# Shaping a minibinder against an SRPBCC domain-containing protein

Our target was an SRPBCC domain-containing protein, and the sequence here may represent just one domain. Its site combined a tryptophan-bearing loop, largely nonpolar helical surfaces and a loop carrying a glutamine.

The target: MRAWIMAAALAAAAGTAQAEVVDAQAGGFQVRETVEVAAKPDAVWKALVDVGGWWSSDHTWSGDAKNLSLDPKPGGCWCERWPDGGAQHMTVTFVQSNRELRTTGALGPLSMMAVSGAMTFKLQPKGEGTTLTVTYSVGGYAPQGLAGLAAPVDGVLKAQVERLGRYAATGKP

The starting minibinder, 78 residues long: MTLREELERIVIQTARRKGFDVRHLNYNDIDEIMDELEELVEEGKYDDVARKYGMDDRELMAEFLEILMDDDFWERAA

Predicted starting complex, target first:
Amino acid sequence: MRAWIMAAALAAAAGTAQAEVVDAQAGGFQVRETVEVAAKPDAVWKALVDVGGWWSSDHTWSGDAKNLSLDPKPGGCWCERWPDGGAQHMTVTFVQSNRELRTTGALGPLSMMAVSGAMTFKLQPKGEGTTLTVTYSVGGYAPQGLAGLAAPVDGVLKAQVERLGRYAATGKP
Amino acid sequence: MTLREELERIVIQTARRKGFDVRHLNYNDIDEIMDELEELVEEGKYDDVARKYGMDDRELMAEFLEILMDDDFWERAA
Repeated sequence: MRAWIMAAALAAAAGTAQAEVVDAQAGGFQVRETVEVAAKPDAVWKALVDVGGWWSSDHTWSGDAKNLSLDPKPGGCWCERWPDGGAQHMTVTFVQSNRELRTTGALGPLSMMAVSGAMTFKLQPKGEGTTLTVTYSVGGYAPQGLAGLAAPVDGVLKAQVERLGRYAATGKP
Repeated sequence: MTLREELERIVIQTARRKGFDVRHLNYNDIDEIMDELEELVEEGKYDDVARKYGMDDRELMAEFLEILMDDDFWERAA
């Protein structure tokens, strides 16, 4: 699309992600975030797995993103630990270093519901940079259906993916 | 006033009554606000709201959760 090319150029300069609710239905939803990162895939990968460096502290249980860790191997945990507790944000289901990380889980307050999803981080080389695409597909049980949760989830992930892009490019989220 | 607007006011009132700084909520804070809303719903506090919009308690709590997860809402409330 001609318009997204201009937005992608601005996103690379400013770290702005293109955010999209791909589909939203009673049984589930899919959101997708795309950002152009001024860093090569190996640098983006290194930033990605250092999850405490870019994930927002407001979107944690403890209030401190330094308590997050991500072990990038099948069955590895994207976990948070604090003195009297802990939370499993996601579990790693698939890894191709510098290319793709796939996880399963219920993001934040979704973990209070009978839902779960698949979150995929895909890194595609583009010149001296990377096109980073993050997709999250969620399904399960909700009395009102899940469609109304798509926009809030999209908003959260857009902000986090923008932080990841900046962190990978500059060392700051 | 719409359903969403009415529920947003309830969420803000509940968060502020509990002493939360709505500009800096973490997930544990959200969980505590949700727990308080659940107690109030179970006590019948919002039976009139539920009846007005034809909702049962589960549907009402689901609507509150949608609001609690909405960063744009919290930015407006700050």

Every structure and every effect on binding was computed, not measured. Each trial made substitutions in the best design so far, which I'll call the template. Residues belong to the binder unless I assign them to the target.

## The loops around target W61 and Q144

Trial 1 paired N26->H with R58->M. N26, in a loop, had rested against target G63, and R58, in helix 4, against target P143. Relative to the template, the pair weakened the predicted association. Both contacts survived, H26 also reached target S62, and N28 gained a backbone hydrogen bond to target W61, so the contacts did not explain the setback.

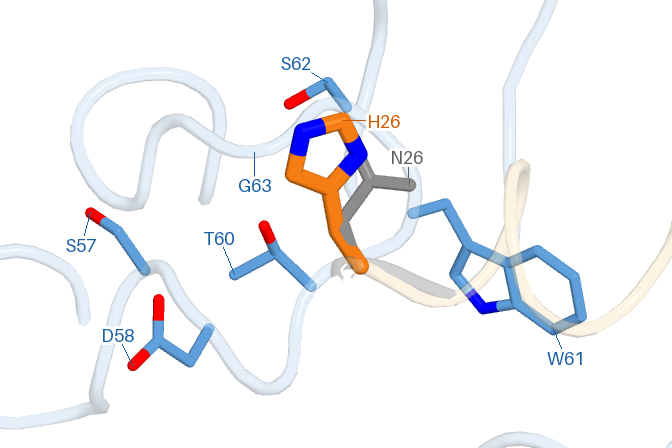
N26->H beside target S62 and G63, with the old side chain gray, the new one orange and target residues blue. Only one of the repeated predictions is pictured each time, with dashes for its possible hydrogen bonds; the text goes by what most predictions agree on, which may be fewer bonds.

Trial 2 made R58->Q alone, again replacing the arginine beside target P143. The bottom line was improved predicted binding, and this became the template. Q58 lay against target Q144 and hydrogen-bonded to it, suggesting that a shorter, neutral polar side chain suited this loop better.

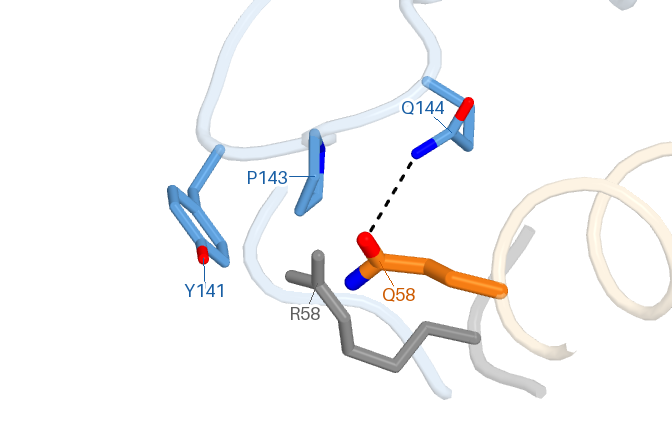
R58->Q near target P143 and Q144.

Trial 3 combined Y27->F, D31->E, E59->K and A62->E. In helix 2, Y27 had nestled among target H59, T60, W61, G108 and P109, and D31 had met target M112. In helix 4, A62 had touched target Q144, which E59 only grazed. This variant was predicted to bind far less tightly than the template. F27, E31 and E62 kept their partners, but K59 had none and Q58 no longer leaned on target Q144. No single substitution could be blamed.

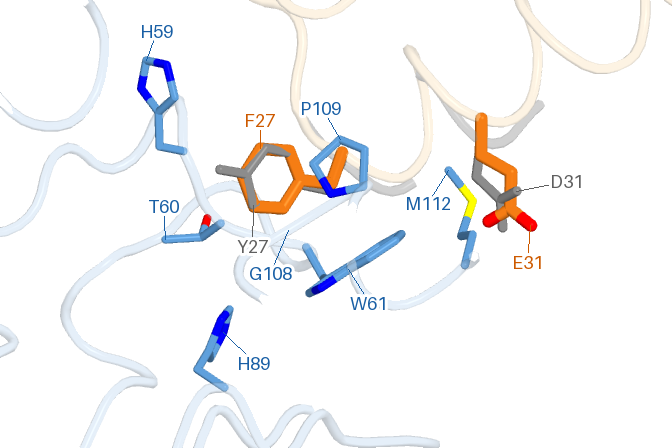
Y27->F and D31->E with target H59, W61, P109 and M112.

Trial 4 brought N26->I, Y27->F, D31->V and Q58->A. In this template N26 had hydrogen-bonded to the target's W61 backbone and Q58 to its Q144, while Y27 and D31 touched its P109 and M112, respectively. The set rendered the binder less potent in the prediction. V31 added target W61, but both hydrogen bonds disappeared, as did N28's packing on that tryptophan. Those losses may have outweighed the gain.

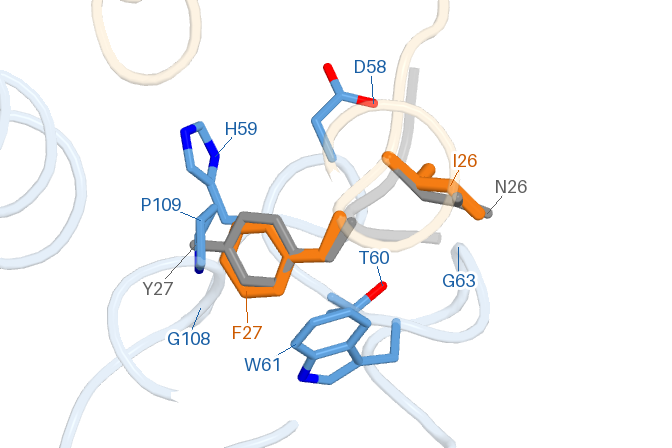
Y27->F and N26->I with target T60, W61 and G63.

## The patch around target H59 and P109

Trial 5 tried L25->E, Y27->F, Q58->R and D71->A. Loop residue L25 had brushed target D58, Y27 had occupied this patch, and Q58 and helix 5's D71 had hydrogen-bonded to target Q144 and H59, respectively. Following these substitutions, the binder was expected to bind far less tightly. No reliable pose emerged, so I cannot say which contacts gave way.

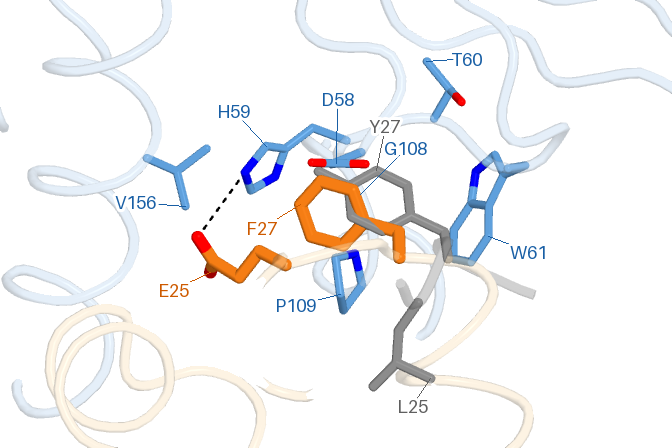
Y27->F and L25->E with target D58, H59 and W61.

Trial 6 joined Y27->R, within the patch, to E59->Y, at the fringe of target Q144. Against the template, the pair greatly weakened the computed association. The binder could not be placed with confidence; perhaps a charged arginine was a poor replacement for a ring lying between tryptophan and proline.

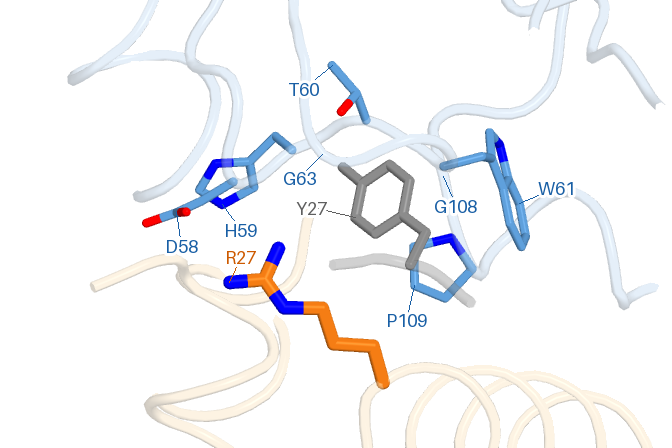
Y27->R laid onto the earlier design's pose, near target H59, W61 and P109.

Trial 7 made K18->L, Y27->D, Q58->R and R76->E. K18 in helix 1 and R76 in helix 5 had lacked steady partners, whereas Y27 had filled the patch and Q58 had met target Q144. The result was much poorer predicted binding. The pose was uncertain, though losing the ring and restoring arginine at 58 were both plausible causes.

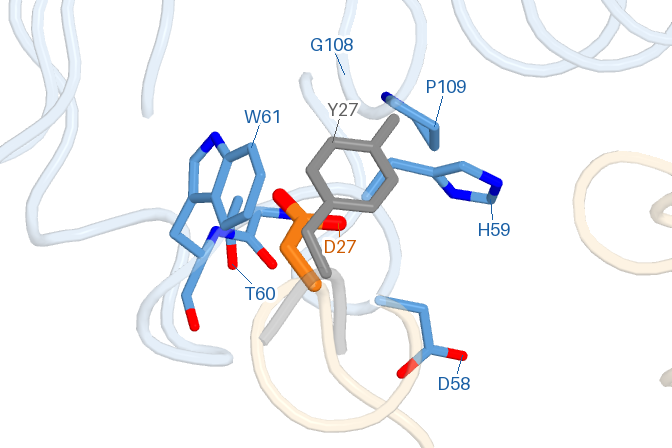
Y27->D laid onto the earlier design's pose, near target H59, W61 and P109.

Trial 8 combined N28->M, E59->H, M69->Q and D71->F. N28 had hydrogen-bonded to the target's W61 backbone and D71 to its H59. In helix 4, E59 had skimmed target Q144 and M69 had covered target P109 and L110. This variant was modelled as binding far less tightly. Yet contacts spread: M28 reached target W82, H59 bonded to the target's P143 backbone, and F71 met target V156. The likely costs were the hydrogen bonds lost at 28 and 71, and a polar Q69 against nonpolar partners.

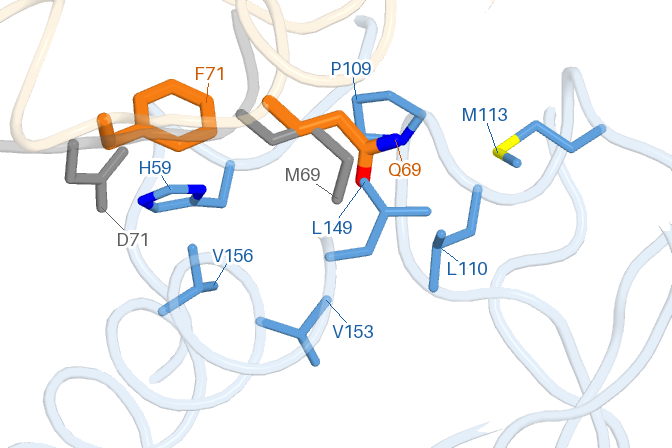
M69->Q and D71->F with target H59, P109, L110 and V156.

## Helices 2 and 4 across the site

Trial 9 paired N28->S with Q58->E, replacing residues that had both touched and hydrogen-bonded to target W61 and Q144, respectively. The pair made the binder more potent in the prediction, giving a new template. S28 kept the bond to the target's W61 backbone, although N26 lost its own, and E58 touched target Q144 without a hydrogen bond. These sparser contacts did not account for the gain.

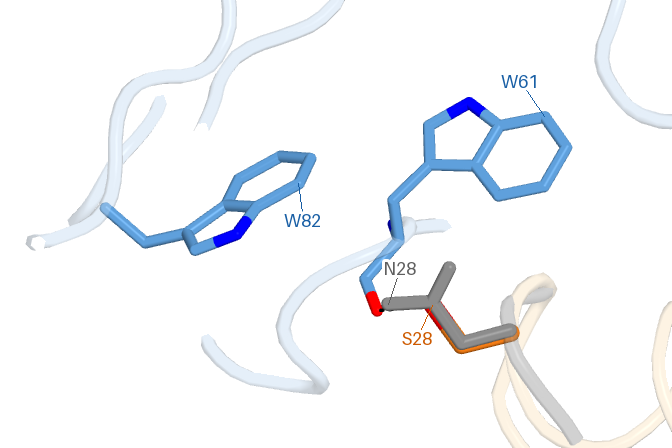
N28->S beside target W61 and W82.

Trial 10 introduced Y27->V, A62->L, E66->F and M69->W. Y27 and M69 had shared target P109, A62 had met target Q144, and E66 had lain on target G148. Afterward, the binder was expected to hold far less tightly. There was no dependable pose. Shrinking position 27 while enlarging three helix 4 residues may have spoiled the fit.

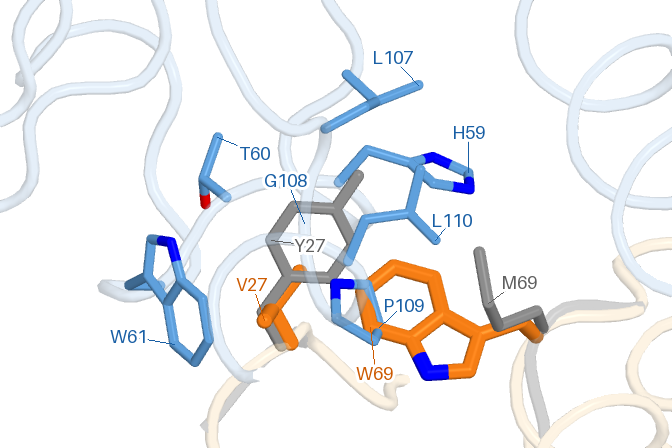
Y27->V and M69->W laid onto the earlier design's pose, near target W61, P109 and L110.

Trial 11 made L25->I, at the edge of target D58, and E66->L, over target G148. Relative to the template, these weakened the predicted association. L66 and M69 reached target L149, I30 met target P109 and E59 met target Q144, but L65 lost target L149. Added contact evidently did not guarantee a better fit.

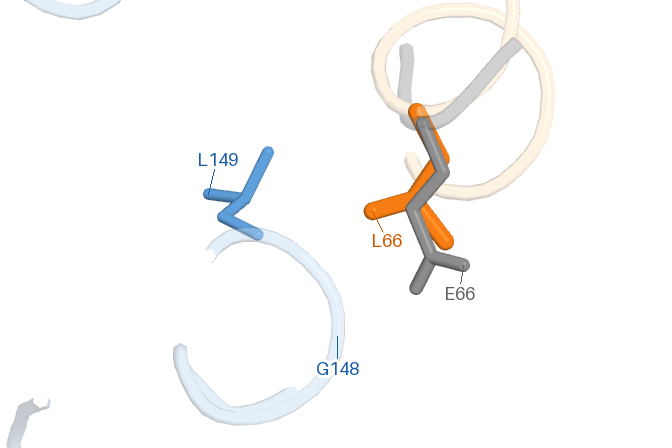
E66->L beside target G148 and L149.

Trial 12 combined L25->V, E58->D, L65->F and D71->H. The old residues' target partners had been, in order, D58 (faintly), Q144, L149 and H59. The bottom line was poorer predicted binding. F65 spread across target P109, M113 and L149, but the shorter D58 scarcely reached target Q144, and H71 lay on target V156 and A159 without the former hydrogen bond. The polar losses may have mattered more.

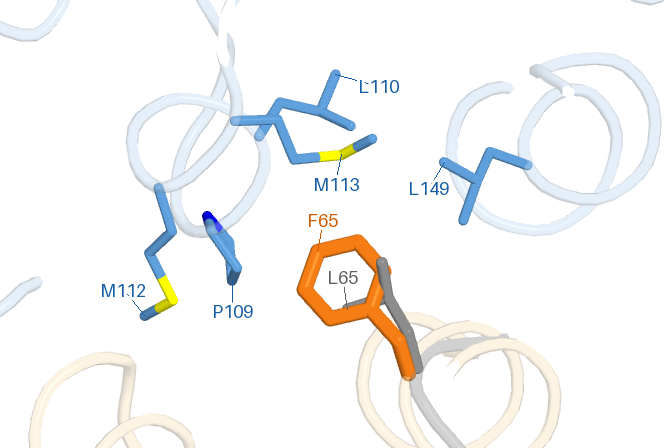
L65->F among target P109, M113 and L149.

Trial 13 made only L65->P, replacing the helix 4 leucine against target L149. This variant was predicted to bind less tightly than the template. Despite gains elsewhere, including a hydrogen bond from Y27 to target H59, P65 merely grazed target M113 and L149. Proline probably offered too little reach and, lacking a backbone amide hydrogen, may have disturbed the helix.

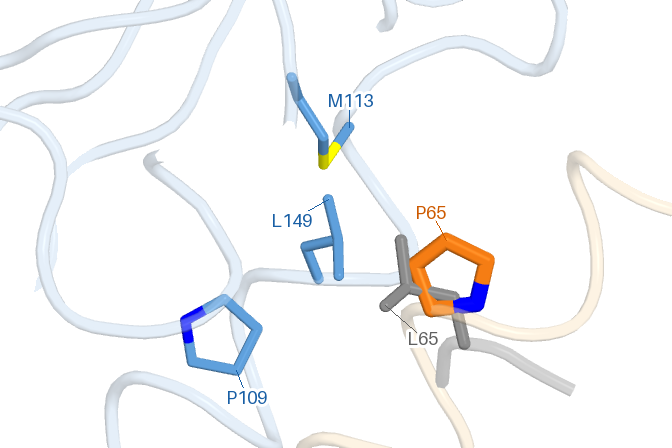
L65->P near target P109, M113 and L149.

## Helix 2, its preceding loop and the helix 4 face

Trial 14 paired N26->H with E66->T, where the old residues had rested on target G63 and G148, respectively. The pair rendered the binder far less potent in the calculation. H26 retained its partner, while T66 only brushed target G148, L149 and P152. Threonine may have been too short, although histidine at 26 had also featured in trial 1's setback.

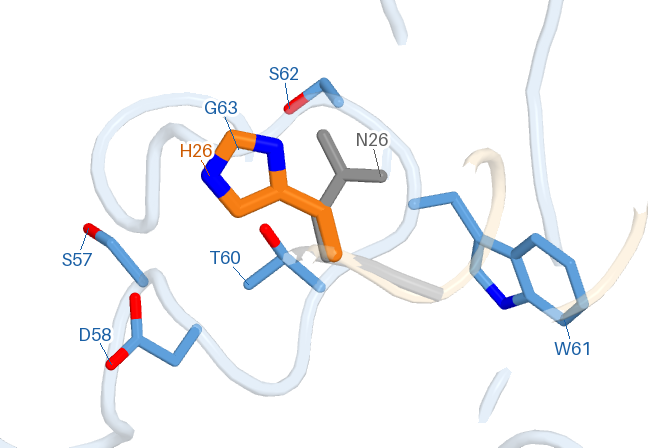
N26->H near target W61, S62 and G63.

Trial 15 tried N26->Y, beside target G63, and Y27->F, in the patch around target H59 and P109. Following these substitutions, the binder was expected to bind far less tightly. F27 preserved the contacts and Y26 added target D58, leaving the drop unexplained. Every F27 variant had fared poorly, hinting that the hydroxyl mattered, but none isolated that substitution.

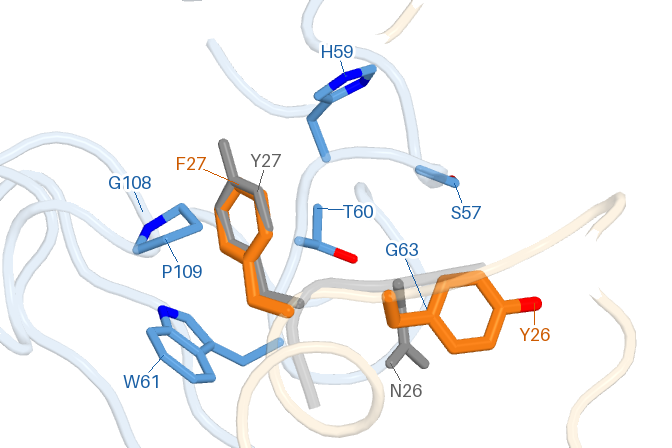
Y27->F and N26->Y with target H59, W61, G63 and P109.

Trial 16 brought L25->I, D31->V, E66->Q and E75->A. L25 had skimmed target D58, D31 and E66 had touched target M112 and G148, respectively, and helix 5's E75 had no steady partner. Together they strengthened the predicted association, and this became the template. V31 added target W61, Q66 added target L149, and I30 met target P109. Valine plausibly suited its nonpolar neighbors better than aspartate, but V31 and I25 had each appeared in a losing variant, so the credit belonged to the set.

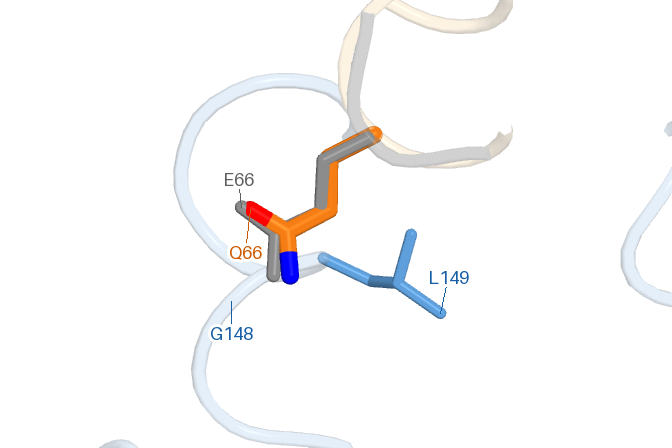
E66->Q beside target G148 and L149.

Trial 17 paired Y27->D with S28->F. Y27 had bridged the target's W61 loop and its G108 and P109, while S28 had bonded to that loop's backbone. The result was poorer predicted binding. D27 kept the loop but lost target G108 and P109, and F28 traded the hydrogen bond for contact with target W61 and W82. A ring next door apparently could not make up for those losses.

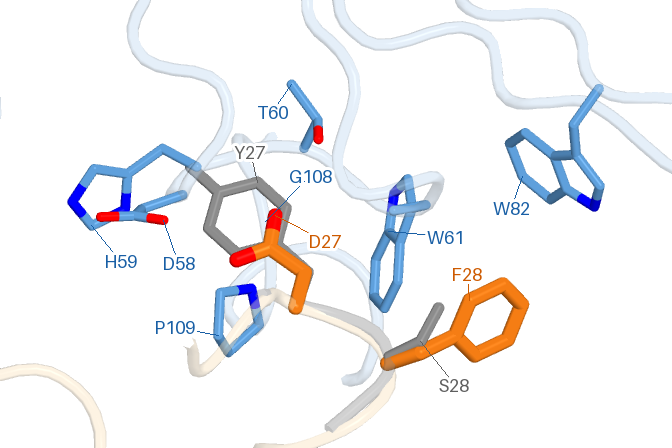
Y27->D and S28->F with target W61, W82, G108 and P109.

Trial 18 made M34->V, where helix 2 had lightly touched target M112, and E58->R, against target Q144. This variant was predicted to bind far less tightly than the template. No trustworthy pose emerged. A penalty for arginine would agree with trial 2, though valine, a poor helix former, could have contributed.

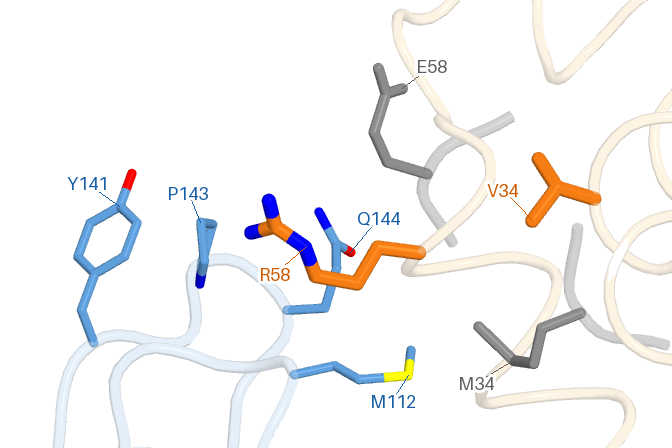
E58->R and M34->V laid onto the earlier design's pose, near target M112, P143 and Q144.

## The interface as a whole

The best design came from trial 16 and carried L25->I, N28->S, D31->V, R58->E (by way of glutamine), E66->Q and E75->A. It was predicted to bind far better than the start, with a confidently modelled interface.

Its sequence: MTLREELERIVIQTARRKGFDVRHINYSDIVEIMDELEELVEEGKYDDVARKYGMDDEELMAEFLQILMDDDFWARAA

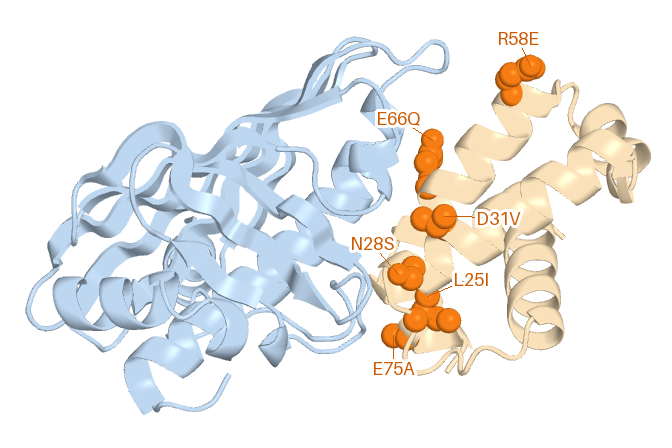
The whole final complex, with the target pale blue, the binder pale orange and side chains that differ from the start as orange spheres.

So what did this target want? On helix 2, the predictions favored tyrosine at 27, spanning the target's W61 loop and P109 with a backbone hydrogen bond to its T60. Around it, the best design had asparagine at 26 against target G63, a small hydrogen-bonding residue at 28, and nonpolar residues at 30 and 31 against target P109, W61 and M112.

On helix 4, they favored glutamine or glutamate at 58 and a small alanine at 62 beside target Q144, leucine at 65 and glutamine at 66 against target L149, and methionine at 69 over target P109 and L110. Aspartate at 71 supplied a hydrogen bond to target H59.

Only positions 58 and 65 were changed alone, so the clearest things to avoid were arginine at 58 and proline at 65. More tentatively, the predictions disfavored replacing N26 or Y27, and giving up the hydrogen bonds at 28 and 71 for bulkier side chains that simply touched more of the target.